# Notebook: fitting a nanobody to a mixed greasy and charged face of FliS

The target was the flagellar secretion chaperone FliS from Pseudomonadota, a protein that keeps flagellin subunits from assembling too early. The binder was a nanobody. Nothing here was tested at the bench: poses, contacts and changes in binding all came from a structure prediction model.

Target (FliS): MFATAVRSSTSLYQRQAGAYNQVAVSTGVGGASAHGLIGMLYDGLMESMAQARGAMRSKSVDAKHRAIRRALAIVDDGLRAGLNLEAGGQLAAGLNDLYAYVTLRLTHANLHNDESAIDECVRLIEPLRSAWAQIGDQAPI

Starting nanobody: QVQLVESGGGLVQAGGSLRLSCAASGFTGGILIMAWYRQAPGKEREWVAAIHDDGSSTKYADSVKGRFTISRDNAKNTVYLQMNSLKPEDTAVYYCYVIADVEYWGQGTQVTVSA

Modelled complex:
């Protein structure tokens, strides 16, 4: 079911927007204006992960810690907290599990200076960011 | 206790300018995004502009792009909306909005643009 629904590009995009219904409802608007805020959260997460990787390469422990803490806050307090698990069905549950996994991998990367764990998180998040951006181009479908 | 305090609204002639402020206080965790929304009489509330917590990235609704500028003062946890070249269709209640641990809304400030 979930895998089949995910393969339909229009259905995936509409259901992804529904998974964030709590954020859209909380912004007091009919979805379009909340779209930009979620996009900014994805952009900030991608930037924080890049900053963490750069800090690992330069061996800057303080910069690494700040970047990872920001990335974790974006995932936990922004993206994950914005999910409507009751209304979003299996897609919201799947995103919640993915975000939980990302927090574990980011924590691992921080502890072990593991750049490959950062790269894994980028690969997991980038398609979501791209799919989200496509929804914003068109109101229907 | 978390508080969002808006100021800077008022009456202005078309073509004029106003600067809105929203001072955020009482946050124990980090603010992720600060934004402005507006609601004209009889219309749905609409997003206007948003800014990242570090000030590095901004986004604007098409209807205000090039006329409005969002900025923030990280030391004061204050977000600003500089509104230039105001039009009568910009008349609305403007709301401050913050994403942090949860979302927060201000009470709103009235902006009225006379022809």
């Amino acid at each position: 079911m979930f895998a089949t629904a995910v393969r339909s590009s229009t259905s995936l995009y509409q259901r992804q927007a529904g998974a964030y219904n709590q954020v859209a409802v909380s912004t007091g608007v009919g979805g379009a204006s909340a779209h930009g805020l979620i996009g900014m959260l994805y952009d900030g997460l991608m930037e924080s992960m890049a900053q963490a990787r750069g800090a690992m390469r330069s061996k800057s422990v303080d910069a690494k810690h700040r970047a990872i803490r920001r990335a974790l806050a974006i995932v936990d307090d922004g993206l994950r907290a914005g999910l409507n698990l009751e209304a979003g069905g299996q897609l919201a549950a799947g995103l919640n599990d993915l975000y939980a996994y990302v927090t574990l991998r980011l924590t691992h990367a921080n502890l072990h200076n593991d750049e490959s764990a950062i790269d894994e998180c980028v690969r997991l998040i980038e398609p979501l960011r791209s799919a989200w951006a496509q929804i914003g181009d068109q109101a229907p479908i | 206790q978390v508080q969002l305090v808006e100021s800077g609204g008022g009456l202005v002639q078309a073509g004029g300018s106003l600067r809105l402020s929203c001072a955020a206080s009482g946050f124990t965790g980090g603010i992720l995004i600060m934004a402005w929304y507006r609601q004209a009489p009889g219309k749905e509330r609409e997003w206007v502009a948003a800014i990242h917590d570090d000030g590095s990235s901004t986004k604007y609704a098409d209807s205000v792009k090039g006329r409005f500028t969002i900025s923030r003062d990280n030391a004061k946890n204050t977000v600003y909306l500089q509104m230039n070249s105001l039009k009568p269709e910009d008349t609305a209640v403007y709301y401050c909005y913050v994403i942090a641990d949860v979302e927060y809304w201000g009470q709103g400030t009235q902006v009225t643009v006379s022809a």

Residues were numbered sequentially along each chain, so nanobody positions may not match standard antibody schemes.

The site posed two chemical problems at once. Target helices offered a nonpolar surface of Leu37, Met40, Leu41, Ala73 and Ile74, which calls for well-fitted greasy side chains. Around it lay charge, with Arg70 and Asp77, and glycines that leave backbone exposed. In the starting model, binder Leu32 and Ile33 (CDR1) and Tyr97 and Ile99 (CDR3) covered the nonpolar part, while binder Asp53 and Asp54 (CDR2) formed salt bridges with target Arg70. This was the first working design.

## p.Thr58Ser

This swap sat late in CDR2. Relative to the working design, p.Thr58Ser is predicted to bind about the same. Thr58 had made no steady contact with the target, and Ser58 only grazed target Met40. Both are small hydroxyl side chains, so little was likely to change at this edge. The working design was kept as it was.

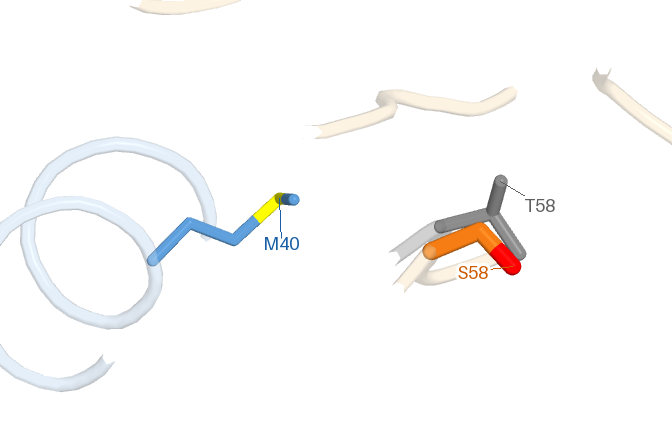
Close-up of p.Thr58Ser, with the old side chain in gray, the new one in orange and target Met40 in blue. Here and below, any dashes link polar atoms that lie close in one sampled model; the text follows the consensus of the predictions, so the two can differ.

## p.His52Phe with p.Glu103Arg

This candidate paired a CDR2 swap with one in CDR3. Per the model, the pair probably boosts affinity for the target by a large margin. His52 had touched Met40 and hydrogen-bonded to its backbone; Phe52 instead spread over target Met40, Leu41, Gly44, Arg70 and Ile74. Glu103 had made only slight contact with Val23 and Thr27, whereas the Arg103 side chain hydrogen-bonded to the backbone of target Asp77 and Gly78. The binder also shifted in its pose, and Tyr37 gained a hydrogen bond to the backbone of Ser33. A larger nonpolar surface at 52 may have helped, but this candidate could not divide the credit. Both swaps were carried forward.

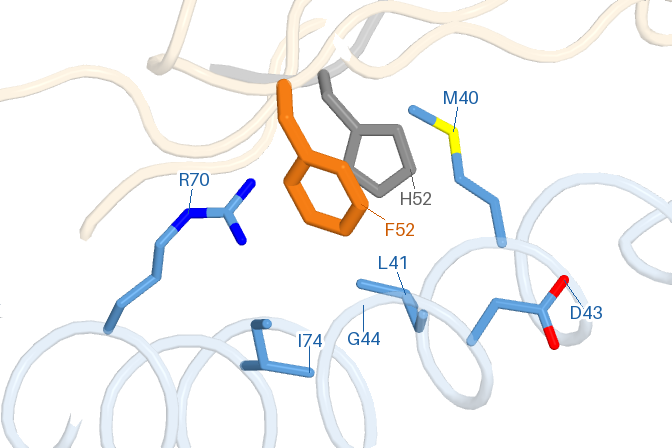
Close-up of p.His52Phe beside target Met40, Leu41, Asp43, Gly44, Arg70 and Ile74.

## p.Arg103Leu

Here the new CDR3 arginine was exchanged for leucine. Affinity annotation (p.Arg103Leu): a steep predicted decline from the working design. Arg103 had been hydrogen-bonded to the backbone of target Asp77 and Gly78. Leucine has no polar group in its side chain to replace those bonds, which probably explains the loss. The model gave no pose for Leu103 that could be trusted, so its new surroundings remain unknown. Arg103 stayed.

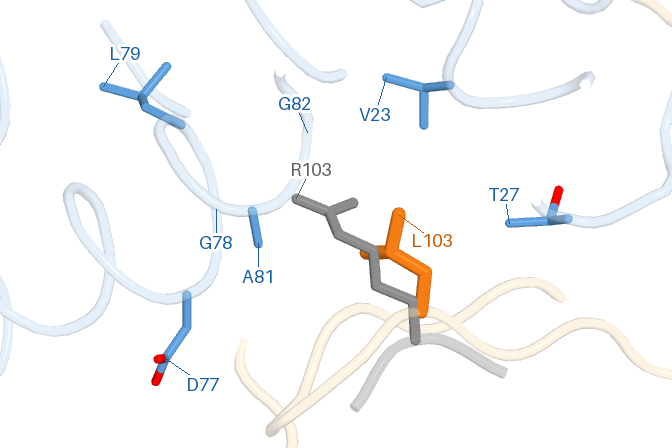
Close-up of p.Arg103Leu with target Val23, Thr27, Asp77, Gly78, Leu79, Ala81 and Gly82.

## p.Leu32Glu

This swap put an acid into CDR1. Per the run, p.Leu32Glu appears to compromise predicted binding severely. In the working design, Leu32 rested against target Ala73 and Ile74. A negative charge is a poor match for those two nonpolar side chains, a likely reason for the drop, though the model did not settle on a reliable pose for the candidate. Leu32 was retained.

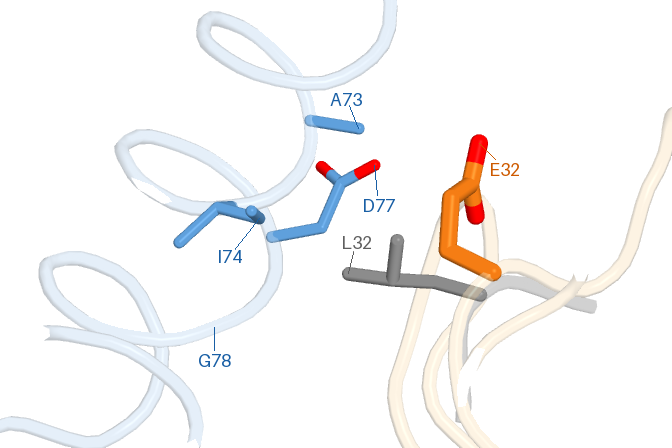
Close-up of p.Leu32Glu with target Ala73, Ile74, Asp77 and Gly78.

## p.Tyr97Trp

In CDR3, one aromatic residue replaced another. Relative to the working design, p.Tyr97Trp is predicted to bind worse. Trp97 still lay against target Leu37, as Tyr97 had, so the direct contact survived. What disappeared was the hydrogen bond from binder Tyr37 to the backbone of target Ser33. The bulkier tryptophan may have disturbed its surroundings slightly. Tyr97 stayed.

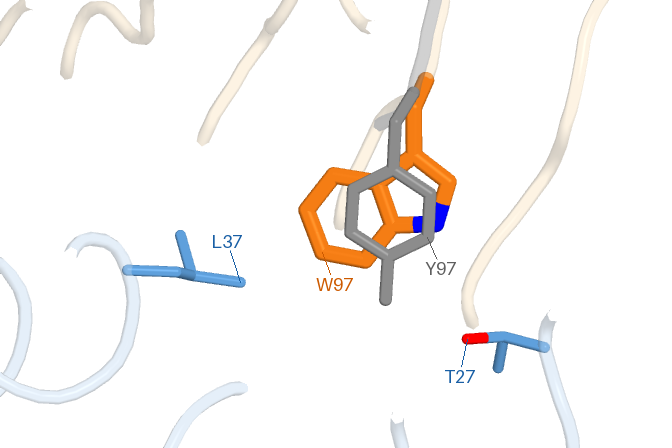
Close-up of p.Tyr97Trp with target Thr27 and Leu37.

## p.Leu32Ala

The same CDR1 position was now cut down to a methyl group. Per the model, p.Leu32Ala probably lowers affinity for the target by a wide margin. Leu32 had covered Ala73 and Ile74; alanine is nonpolar too, but much smaller, and probably leaves part of that surface uncovered. Again no dependable pose emerged, so this rests on the contacts lost. Leu32 stayed.

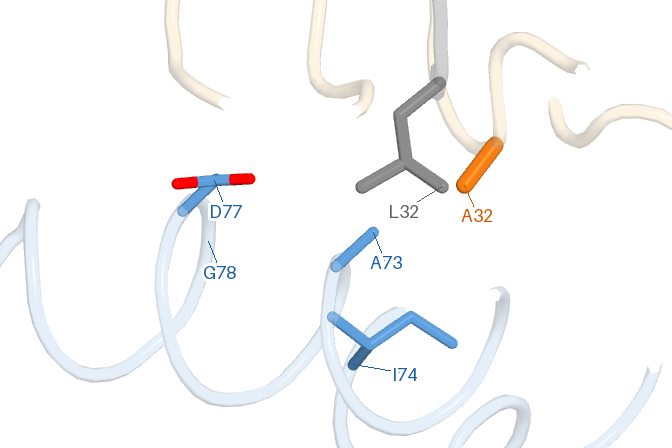
Close-up of p.Leu32Ala with target Ala73, Ile74, Asp77 and Gly78.

## p.Asp101Arg

This CDR3 swap reversed a charge. Affinity annotation (p.Asp101Arg): a predicted improvement over the working design. Neither Asp101 nor Arg101 did more than brush target Asp77. Even so, the swap removed a negative charge near that acid and supplied a positive one, which plausibly eased repulsion. Elsewhere, Leu32 gained contact with Asp77 and Ile33 with Met40, while Trp47 lost Gly36. Arg101 joined the working design.

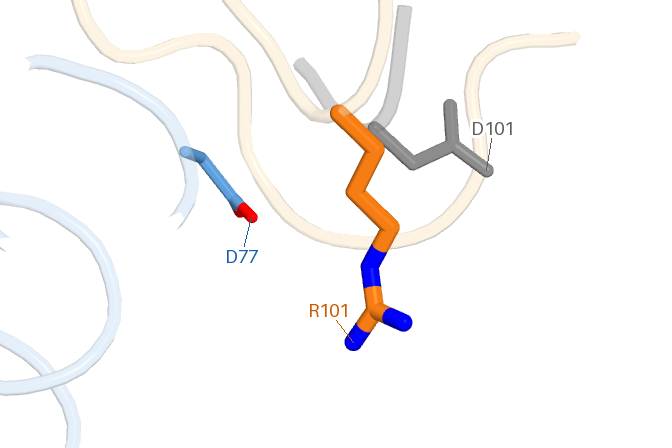
Close-up of p.Asp101Arg with target Asp77.

## p.Gly55Asp

A third acid was added to CDR2, next to Asp53 and Asp54. Per the run, p.Gly55Asp appears to be roughly neutral for predicted binding. Gly55 had made no steady contact. Asp55 formed a salt bridge with target Arg70, but the one from Asp53 was lost, and the new acid sat near target Glu47, which has the same charge. The likely result was an exchange of bridges with no net gain. Gly55 was kept.

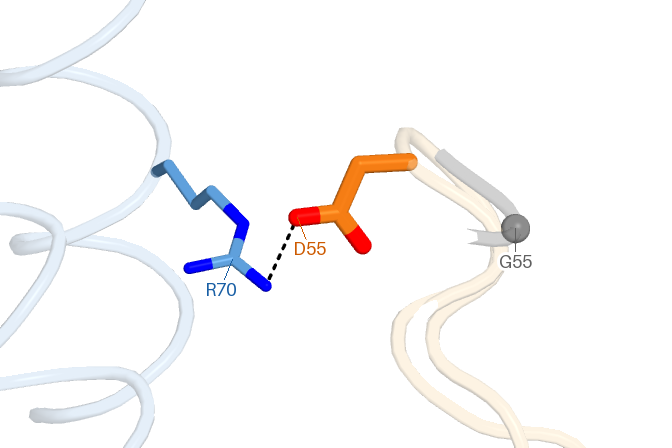
Close-up of p.Gly55Asp with target Arg70, the old binder laid onto the new pose.

## p.Ile33Val

This CDR1 swap trimmed a single carbon. Relative to the working design, p.Ile33Val is predicted to bind worse. Ile33 had nestled against target Leu37, Met40 and Leu41; Val33 kept only faint contact with Leu37 and Leu41. The shorter side chain probably filled the nonpolar surface less well. Leu32 also lost its contact with Asp77, while Trp105 gained one with Val29. Ile33 stayed.

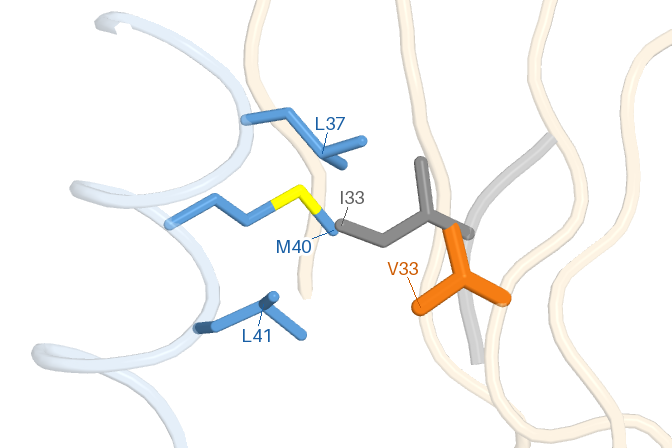
Close-up of p.Ile33Val with target Leu37, Met40 and Leu41.

## p.Ile33Trp

The same position was then given a large aromatic ring. Per the model, p.Ile33Trp probably lowers affinity for the target sharply. Ile33 had been in contact with Leu37, Met40 and Leu41, and tryptophan may simply be too big for the space isoleucine occupied. No trustworthy pose was produced to confirm this. Ile33 stayed.

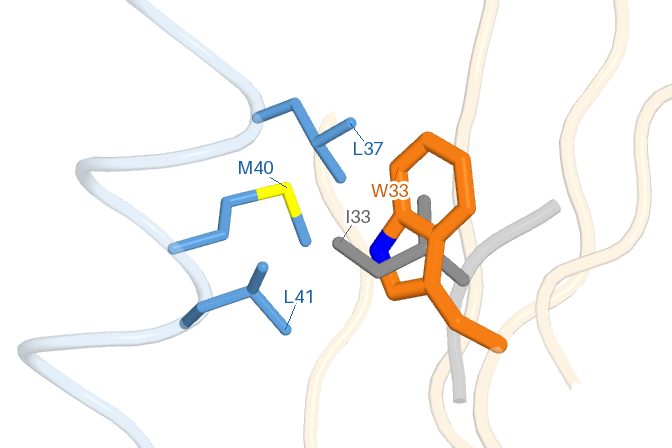
Close-up of p.Ile33Trp with target Leu37, Met40 and Leu41.

## p.Asp53Ser

This swap removed one of the CDR2 acids. Affinity annotation (p.Asp53Ser): no clear predicted departure from the working design. Asp53 had held a salt bridge with target Arg70, and Ser53 made no steady contact. Binder Ser56, however, gained a hydrogen bond to Arg70, and the Asp54 bridge remained, which may have compensated. Ile33 lost Met40 and Phe52 lost Arg70, while Trp47 and Trp105 gained contacts with Gly36 and Val29. Asp53 was kept.

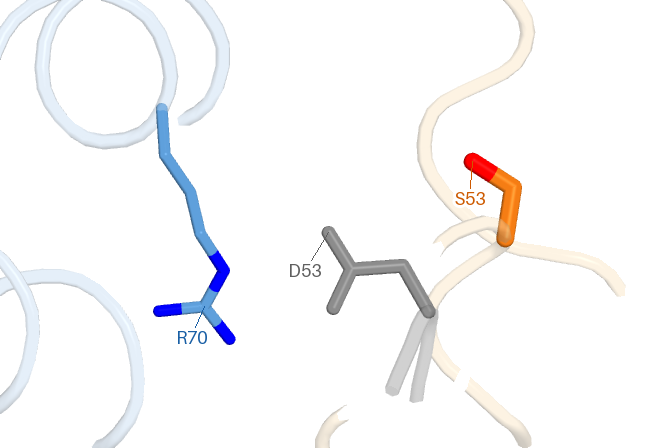
Close-up of p.Asp53Ser with target Arg70.

## p.Arg103Glu

This swap restored the starting glutamate in CDR3, with Phe52 and Arg101 still in place. Per the run, p.Arg103Glu appears to compromise predicted binding severely. The arginine's hydrogen bonds to the backbone of Asp77 and Gly78 were at stake, and a negative charge close to target Asp77 is probably unfavorable. The model offered no reliable pose. The result does suggest that Arg103 mattered to the earlier paired gain, whatever Phe52 added. Arg103 stayed.

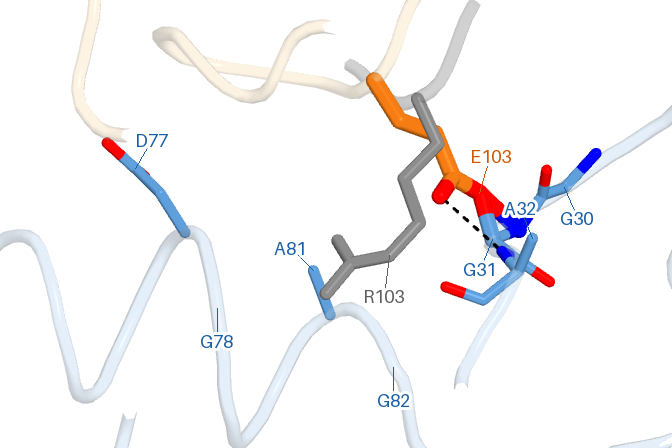
Close-up of p.Arg103Glu with target Gly30, Gly31, Ala32, Asp77, Gly78, Ala81 and Gly82.

## p.Ile51Thr

This CDR2 swap made a nonpolar side chain more polar. Relative to the working design, p.Ile51Thr is predicted to bind about the same. Both residues made only marginal contact with target Met40. Phe52 lost its contact with Met40 and Asp54 its salt bridge with Arg70, so the contacts do not explain why the prediction held steady. Ile51 was kept.

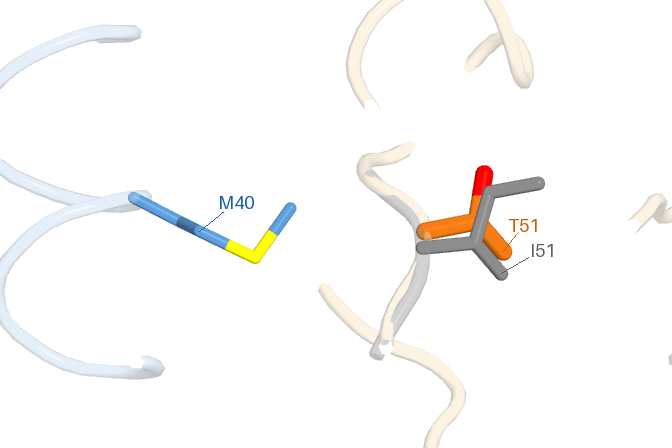
Close-up of p.Ile51Thr with target Met40.

## p.Asp54Asn with p.Tyr97Ala

This candidate neutralized a CDR2 acid and stripped a CDR3 aromatic. Per the model, the pair probably lowers affinity for the target by a wide margin. Asp54 lost its salt bridge with Arg70, leaving Asn54 in slight contact with Arg70 and Glu47. Ala97 no longer reached Leu37, and Arg103 lost its bond to the Asp77 backbone. Losing both a charge and an aromatic ring probably hurt, but the shares cannot be separated. Neither swap was adopted.

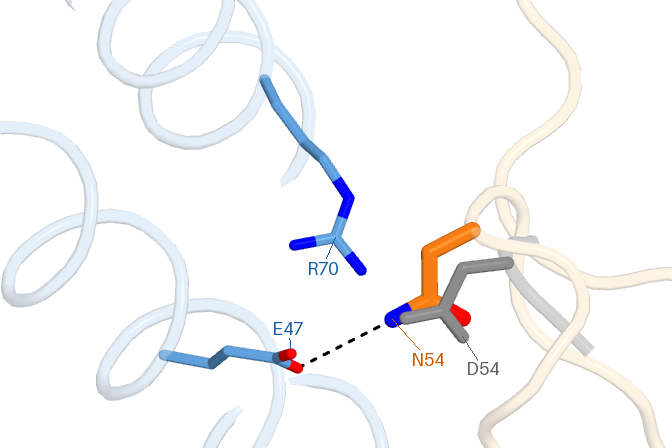
Close-up of p.Asp54Asn with target Glu47 and Arg70.

## p.Asp53Ser with p.Ile99Tyr

The earlier CDR2 serine returned, together with a CDR3 tyrosine. Affinity annotation (p.Asp53Ser with p.Ile99Tyr): a steep predicted decline from the working design. Tyr99 kept Leu37 and added contact with Gly78, including a hydrogen bond to its backbone. But the pose shifted, and Arg103 lost its bonds to both Asp77 and Gly78. Since p.Asp53Ser alone had been about neutral, suspicion falls on Tyr99, whose larger, polar side chain may have displaced Arg103, or on the combination. Asp53 and Ile99 stayed.

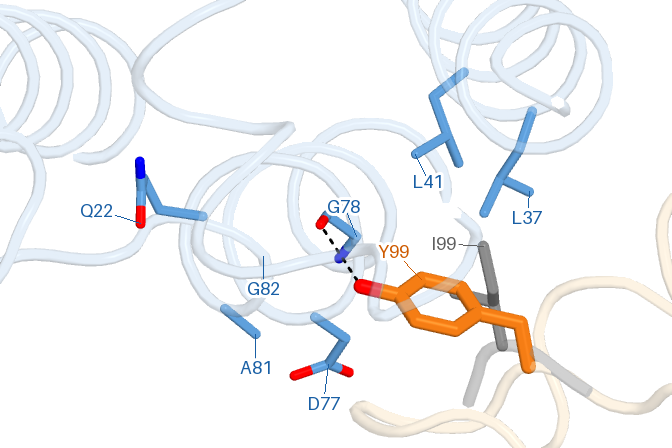
Close-up of p.Ile99Tyr with target Gln22, Leu37, Leu41, Asp77, Gly78, Ala81 and Gly82.

## p.Leu32Tyr with p.Ala35Tyr

Two tyrosines entered CDR1 together. Per the run, the pair appears to compromise predicted binding severely. Leu32 had covered Ala73, Ile74 and Asp77, while Ala35 had only skimmed Leu37. Two much bulkier side chains may have been hard to accommodate, but no reliable pose was available and neither swap was tried alone. Leu32 and Ala35 stayed.

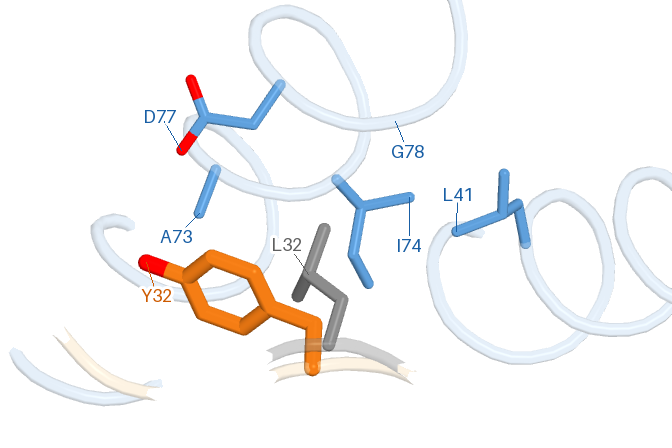
Close-up of p.Leu32Tyr with target Leu41, Ala73, Ile74, Asp77 and Gly78, the variant laid onto the earlier design's pose.

## The final working design

The best candidate carried p.His52Phe, p.Asp101Arg and p.Glu103Arg. It was predicted to bind far better than the starting nanobody, with moderate confidence in the modelled interface.

Final nanobody: QVQLVESGGGLVQAGGSLRLSCAASGFTGGILIMAWYRQAPGKEREWVAAIFDDGSSTKYADSVKGRFTISRDNAKNTVYLQMNSLKPEDTAVYYCYVIARVRYWGQGTQVTVSA

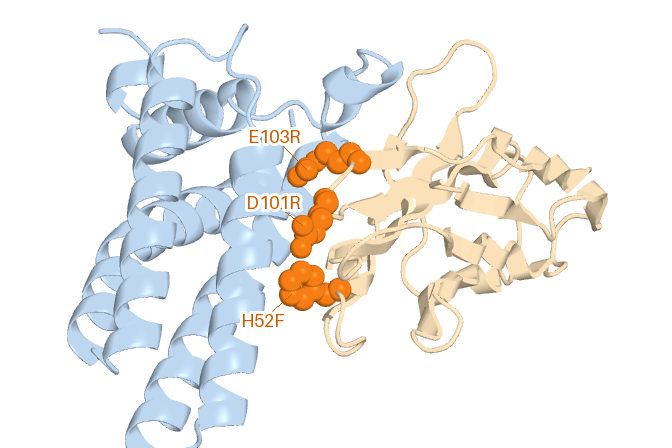
The whole final complex, with the target in pale blue, the binder in pale orange and the side chains that differ from the start as orange spheres.

## What this target wants from a binder

The predictions favor a snug nonpolar core in CDR1. Position 32 wants leucine against Ala73 and Ile74: glutamate and alanine were both predicted to fare far worse, as was tyrosine when paired with a swap at 35. Position 33 wants isoleucine against Leu37, Met40 and Leu41, since both a smaller and a much larger side chain were predicted to lose.

In CDR3, position 103 wants arginine, bonded to the backbone of Asp77 and Gly78; the predictions strongly disfavored leucine and glutamate there. Arginine at 101 also looked helpful near Asp77. At position 97 the predictions favor tyrosine over tryptophan, and isoleucine at 99 seems the safer choice, though its replacement was tested only alongside another swap.

In CDR2, phenylalanine at 52 offers broad contact, but its own share of the predicted gain was never isolated. An acid facing Arg70 fits by charge, yet the model tolerated the loss of Asp53, and a third acid added nothing clear. Positions 51 and 58 tolerated mild swaps. The main things to avoid are charge against the Ala73 and Ile74 surface, negative charge near Asp77, and bulk that may disturb Arg103 or the CDR1 core.